# A nanobody against a helical face of a hemerythrin family protein

The starting design is a nanobody that lies across the helices of its target, a hemerythrin family protein from a Rhodospirillales bacterium.

Target sequence: MALIIWDQAYSVGIKALDADHIVIASLINHVDDAKQAATDEATVGSILSALIAYAGTHFRREERMMIDAGYADVERHREEHRLLEEQLVELHEAYARTPDPNLSQEIMELLRFWLVEHILKVDRRYVPSLRAAGLR

Starting nanobody: EVQLVESGGGLVQPGGSLRLSCAASGYTFSLSNMGWYRQAPGKGREFVAAIVFYGSTDYADSVKGRFTISRDNSKNTVYLQMNSLRAEDTAVYYCAASLSWRYNFSYWGQGTQVTVSS

This is the structural model for those sequences.
Amino acid sequence: MALIIWDQAYSVGIKALDADHIVIASLINHVDDAKQAATDEATVGSILSALIAYAGTHFRREERMMIDAGYADVERHREEHRLLEEQLVELHEAYARTPDPNLSQEIMELLRFWLVEHILKVDRRYVPSLRAAGLR
Amino acid sequence: EVQLVESGGGLVQPGGSLRLSCAASGYTFSLSNMGWYRQAPGKGREFVAAIVFYGSTDYADSVKGRFTISRDNSKNTVYLQMNSLRAEDTAVYYCAASLSWRYNFSYWGQGTQVTVSS
Repeated sequence: MALIIWDQAYSVGIKALDADHIVIASLINHVDDAKQAATDEATVGSILSALIAYAGTHFRREERMMIDAGYADVERHREEHRLLEEQLVELHEAYARTPDPNLSQEIMELLRFWLVEHILKVDRRYVPSLRAAGLR
Repeated sequence: EVQLVESGGGLVQPGGSLRLSCAASGYTFSLSNMGWYRQAPGKGREFVAAIVFYGSTDYADSVKGRFTISRDNSKNTVYLQMNSLRAEDTAVYYCAASLSWRYNFSYWGQGTQVTVSS
């Protein structure tokens, strides 16, 4: 069973950003599947590295759109991305040094927080500004 | 201005329970890492428990299995449930907050006294 089942409630109504969010949710589900299948630690770590790199790329795309649209709270939003990214990198580095089911579980908790709290509650705040700038 | 206000301290018998609360204001609580520290007379301040904003927790070995940290983002409050209390748990308990990496706590409450005595 997938850890995250994509639902229309997750959509922010901006095509490129929705596509990024769907890819991230799929990658989160891949990590969960690899953990449950008892896949070797190098493979789990590789999927985590890909997910973290993709999330960083997504954050930069989202920030550029917010800046170009003149979203007034963009700097606070960028700080939230920075905090999330720093936690992911630190946890991933700790996991790579000492693979530990508690560390991989903590990474999954952070990823689910990002999806639930950040996308559903924080990302929606920029939608009026992006739409006013013509983004769909 | 960041403010942290602890409550729930008091006098309790060994083996008893107590729940501390820390009400936070002046910042975005849901993205803060929160912690509890304690200081017994004549000793340095020691780590008790912490919870990061996405829910992961850490505990000092001396309190594992007896203390539980939790948070309620809707009330901007972090809690410390203390069970099976011992005399050595007697201390002033401080709430701490960080808006940066985990345990880089920059904000502190005034403290609440917990006394475990028969």

Residues are numbered sequentially along each chain, not by an antibody scheme. All structures and binding changes here are computed predictions, not experimental observations.

The binder's CDR2 sets Phe53 and Tyr54 against a greasy target patch formed by Leu84, Leu91, Leu110 and Phe113. In CDR1, Thr28 hydrogen-bonds to target Arg76, and Leu31 rests on target Glu80 and Phe113. In CDR3, Trp101 covers target Gln87 and Glu90, while Arg102 forms a salt bridge with target Glu106. Every replacement is made in the binder, on the best design so far, called the current lead.

## The loops around target Gln87

The first candidate has isoleucine in place of Thr28, aspartate in place of Asn33, and arginine in place of both Trp101 and Asn104. Provided these are present, the binder's predicted hold loosens sharply. No reliable pose emerges. Losing the ring over target Gln87 and Glu90, or adding an aspartate near this acidic face, may contribute.

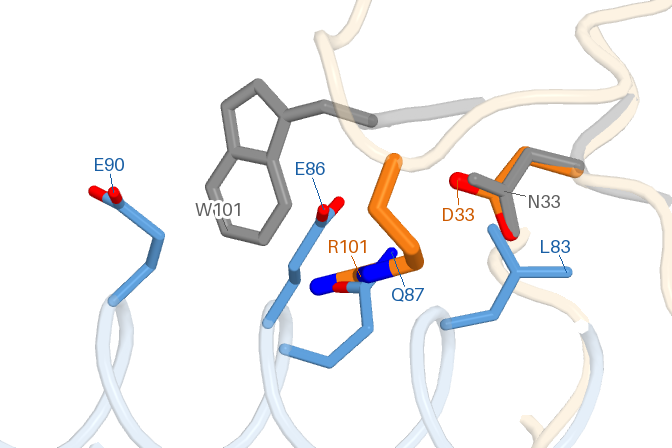
Binder Arg101 and Asp33, overlaid on the earlier pose near target Gln87 and Glu90, with old side chains gray, new ones orange and target residues blue. Dashes in these pictures mark polar contacts in a single prediction; a bond that most other predictions lack is treated as absent in the text.

The next candidate puts isoleucine in place of Thr28, tryptophan in place of Tyr54, histidine in place of Ser100 and valine in place of Trp101. This combination is expected to raise affinity, and it becomes the current lead. Ile28 trades a hydrogen bond for packing against target Arg76, Glu79 and Leu83. Trp54 covers the greasy patch and keeps the hydrogen bond to target Glu106.

His100 hydrogen-bonds to target Glu86, while binder Asn33 and the backbone at 100 and 101 bond to target Gln87. Binder Arg102 switches its salt bridge to target Glu90. The gain may reflect a closer fit, but no single replacement can be credited.

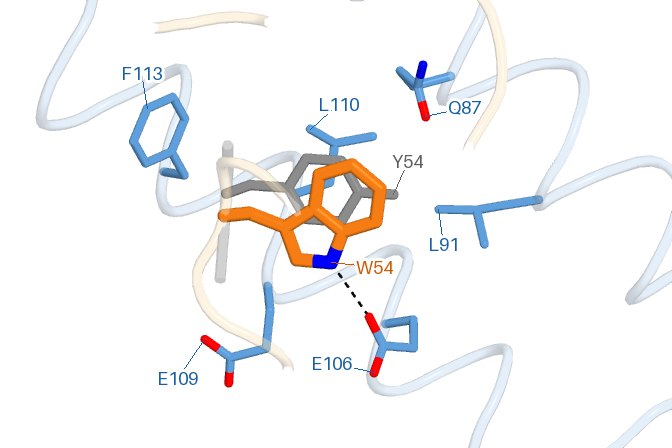
Tryptophan in place of binder Tyr54, beside target Leu91, Glu106, Leu110 and Phe113.

Another candidate takes tryptophan in place of Leu31, tyrosine in place of Trp54, leucine in place of Val101 and phenylalanine in place of Arg102. The computed verdict is strongly detrimental. Its placement is uncertain, but tryptophan may be too bulky for Leu31's spot against target Leu83 and Leu84, and phenylalanine cannot form a salt bridge with target Glu90.

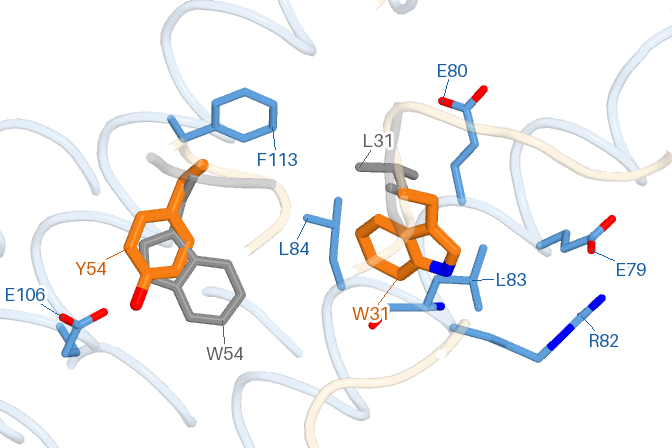
Binder Trp31 and Tyr54, overlaid on the earlier pose near target Leu83, Leu84, Glu106 and Phe113.

Threonine in place of Ile28, aspartate in place of Asn33, and tyrosine in place of both Trp54 and Val101 give a large predicted affinity loss. The binder finds no dependable position. Thr28 and Tyr54 both occur in the starting design, so neither alone rules out a pose. Aspartate's side chain, unlike asparagine's, cannot donate a hydrogen bond to target Gln87.

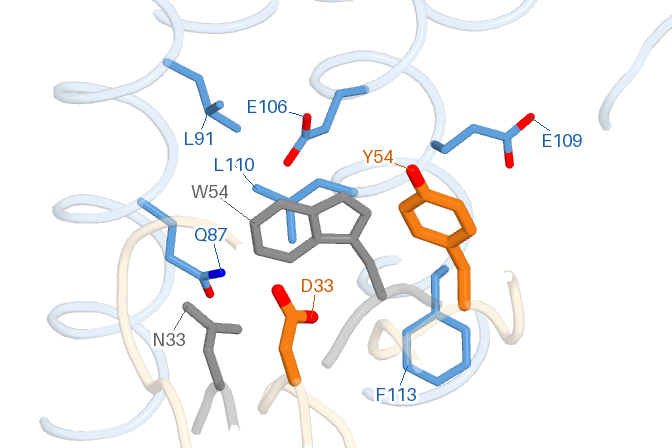
Binder Tyr54 and Asp33, with target Gln87, Glu106, Leu110 and Phe113.

With valine in place of Ile28, arginine in place of Leu31 and leucine in place of Phe53, modelled binding seems far weaker than for the current lead. The pose is unresolved. All three original side chains touch target leucines, so shrinking two and charging the third plausibly erodes the nonpolar fit.

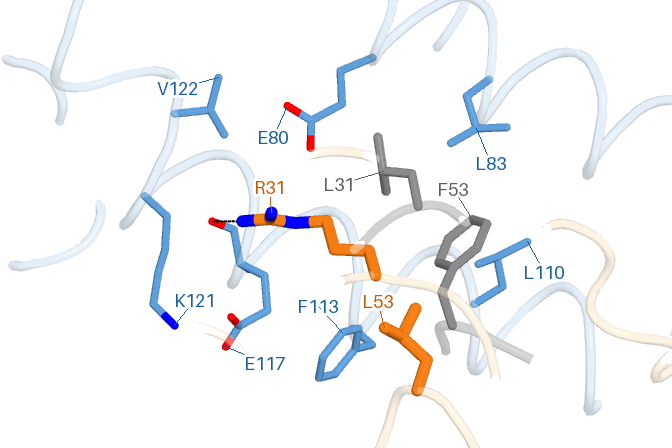
Binder Arg31 and Leu53, with target Glu80, Leu83, Leu110 and Phe113.

## CDR3 and its neighbours

In terms of predicted binding, proline in place of Leu99 is a step backward from the current lead. Both residues merely graze the target, and the main changes lie elsewhere. Binder Val101 loses its backbone bond to target Gln87, Arg102 its salt bridge to Glu90, and Ile28 its contact with Arg76. Proline restricts the backbone and probably reshapes the loop.

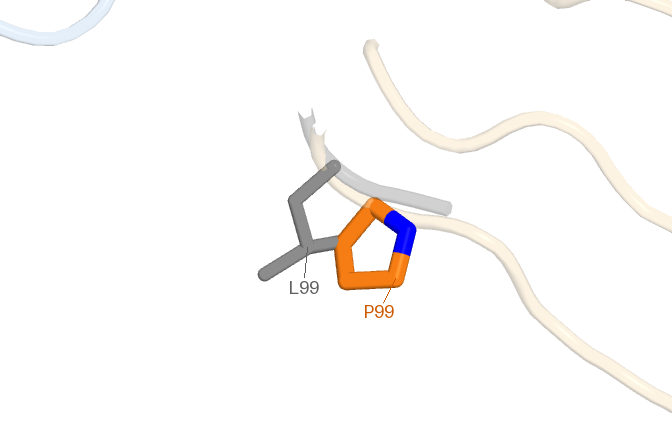
Proline in place of binder Leu99, with no target residue near enough to draw.

Provided glutamine is in place of Leu99, serine in place of Arg102 and aspartate in place of Ser106, the predicted hold tightens. This candidate becomes the current lead. Gln99 now rests on target Leu83, while binder Asp106 makes no lasting contact. Ser102 gives up the salt bridge to target Glu90, but binder His100 now hydrogen-bonds to that glutamate, and Leu31's backbone bonds to target Gln87. These rearrangements may compensate for the lost charge pair.

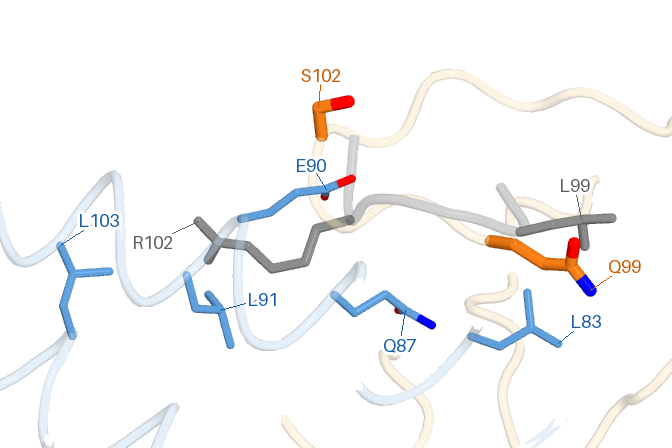
Binder Ser102 and Gln99, with target Leu83, Gln87, Glu90 and Leu91.

Threonine in place of both Ile28 and His100, proline in place of Phe53 and arginine in place of Val101 are expected to lower affinity greatly. No convincing complex forms. Threonine may be too short to reach target Glu90 as His100 does, proline removes the ring from the greasy patch, and arginine brings charge where valine meets target Leu91.

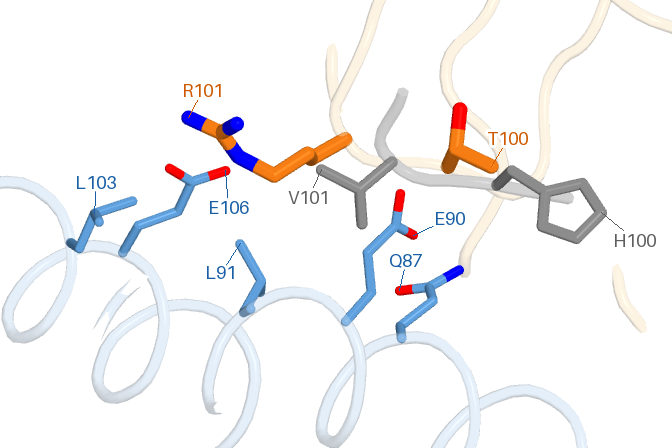
Binder Arg101 and Thr100, with target Gln87, Glu90 and Leu91.

For tryptophan in place of Phe53, isoleucine in place of Val101 and proline in place of Ser102, the computed verdict is heavily unfavorable. The pose is unreliable. Larger side chains may crowd target Leu84 and Leu91, or proline may disturb the neighbouring backbone bond from binder position 101 to target Glu90.

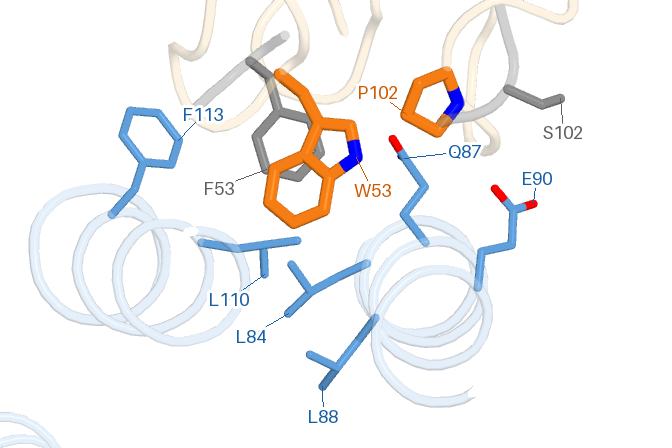
Binder Trp53 and Pro102, overlaid on the earlier pose near target Leu84, Glu90, Leu110 and Phe113.

Methionine in place of Leu31, with tyrosine in place of both Trp54 and Val101, brings a steep predicted loss. The binder cannot be placed with confidence. Tyrosine offers less surface than Trp54 to target Leu110 and Phe113, yet needs more room than Val101 beside Gln87. Either could matter, as could methionine's flexibility.

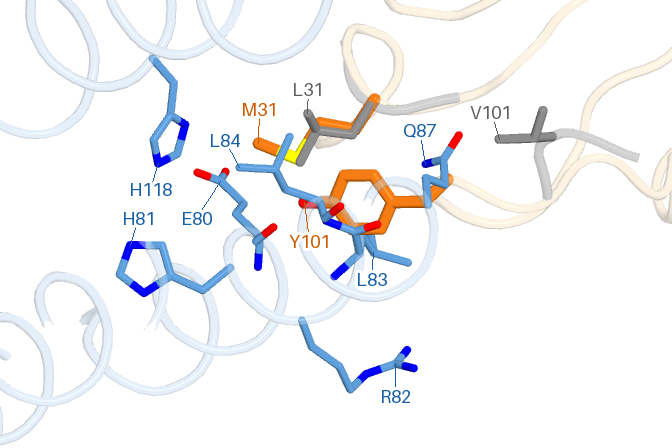
Binder Tyr101 and Met31, overlaid on the earlier pose near target Glu80, Leu83 and Gln87.

## CDR1 and the aromatic pair of CDR2

With glutamate in place of Met34, modelled binding seems stronger than for the current lead, and this candidate takes over. Neither residue makes steady contact with the target, so the contacts do not explain the gain. This position usually points into a nanobody's core, so the effect of a charge on folding would need checking.

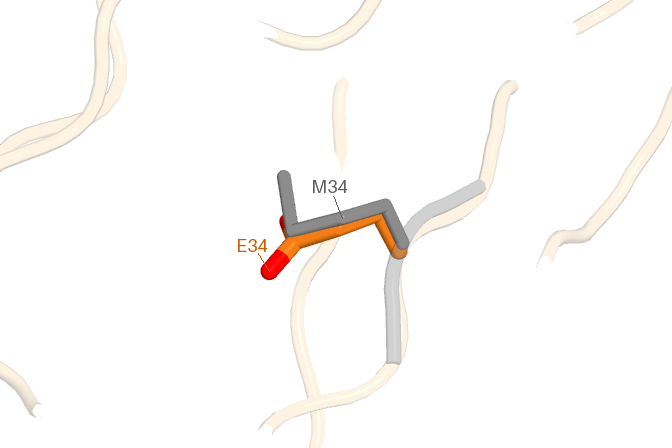
Glutamate in place of binder Met34, with no target residue within drawing range.

Arginine in place of Ile28, isoleucine in place of Leu31, histidine in place of Phe53 and asparagine in place of Gln99 are a long step backward in predicted binding. No trustworthy pose results. Arg28 could repel target Arg76, histidine is more polar than the ring it replaces against target Leu84 and Leu110, and asparagine may fall short of Leu83.

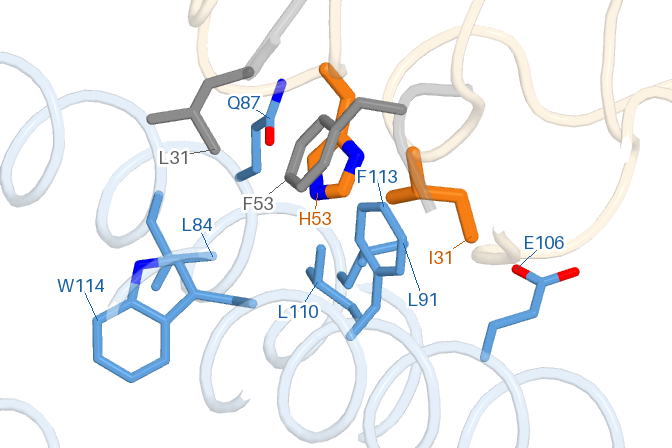
Binder His53 and Ile31, with target Leu84, Gln87, Leu110 and Phe113.

With glycine in place of Ile28, phenylalanine in place of Trp54 and tryptophan in place of Val101, the predicted hold slackens greatly. The binder's position is again unclear. Glycine has no side chain to lay on target Leu83, and phenylalanine lacks the donor for a hydrogen bond to target Glu106. Trp101, though present at the start, may not suit the altered loop.

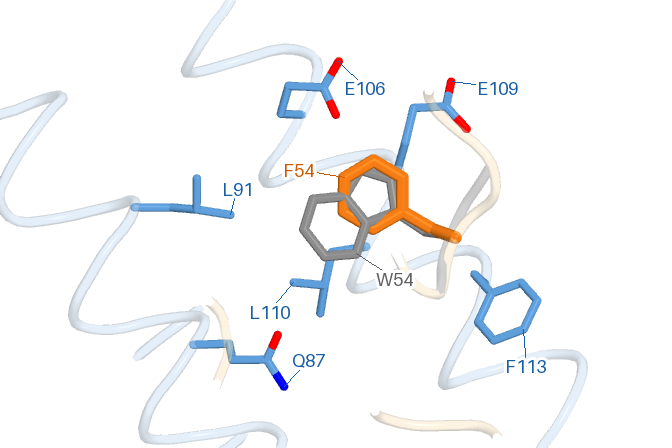
Binder Phe54, overlaid on the earlier pose among target Leu91, Glu106, Leu110 and Phe113.

Asparagine in place of Trp54 is expected to lower affinity drastically. This replacement alone leaves no credible pose. Asparagine can donate a hydrogen bond but cannot cover target Leu91, Leu110 and Phe113, which suggests that a broad ring here anchors the binder.

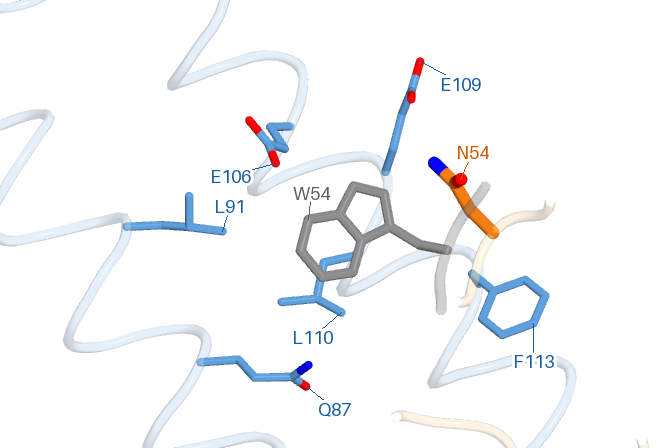
Asparagine in place of binder Trp54, facing target Leu91, Glu106, Leu110 and Phe113.

A further candidate has aspartate in place of Ile28, glutamine in place of Leu31, tyrosine in place of Asn33 and tryptophan in place of Val101. Its computed verdict is severely detrimental. The binder adopts a different pose, with Asp28 off the target and Gln31 hydrogen-bonding to target Gln87. Tyr33 meets target Phe113, and Trp101 moves onto target Glu109, Leu110 and Phe113. These new contacts apparently do not make up for the original arrangement.

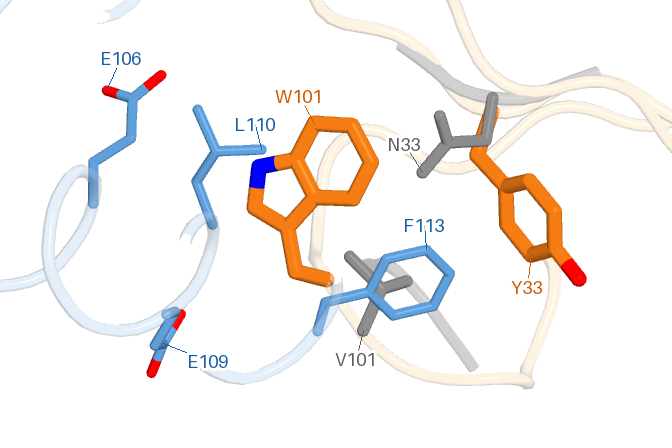
Binder Trp101 and Tyr33 near target Glu109, Leu110 and Phe113, with the old binder overlaid on the new pose.

## What this target wants

The best design carries Ile28, Glu34, Trp54, Gln99, His100, Val101, Ser102 and Asp106. It has a confidently modelled interface and is predicted to bind far better than the start.

Final nanobody: EVQLVESGGGLVQPGGSLRLSCAASGYIFSLSNEGWYRQAPGKGREFVAAIVFWGSTDYADSVKGRFTISRDNSKNTVYLQMNSLRAEDTAVYYCAASQHVSYNFDYWGQGTQVTVSS

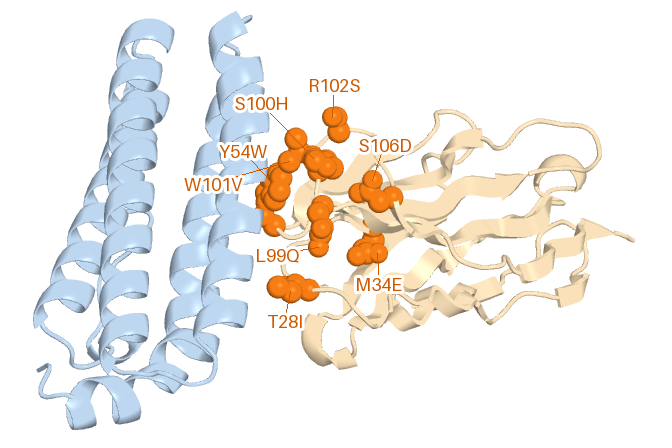
The final complex, with the target pale blue, the binder pale orange and the changed side chains as orange spheres.

The predictions favor aromatic rings at binder positions 53 and 54 over the target's greasy patch. Position 54 has the clearest support: a broad ring that also hydrogen-bonds to target Glu106. They also favor aliphatic Ile28 and Leu31, along with Gln99, against target Leu83, and a compact Val101 against Leu91. Neutral hydrogen-bonding groups suit the polar edge, with binder Asn33 meeting target Gln87, His100 meeting Glu90 and Ser56 meeting Glu106. A salt bridge from binder position 102 appears dispensable, and the preference for Glu34 remains unexplained.

The predictions argue most directly against a small polar residue at binder position 54 and proline at 99. Charge at 28, 31, 33 or 101 and extra bulk at 31, 53 or 101 also look unfavorable, though these are only tested alongside other replacements.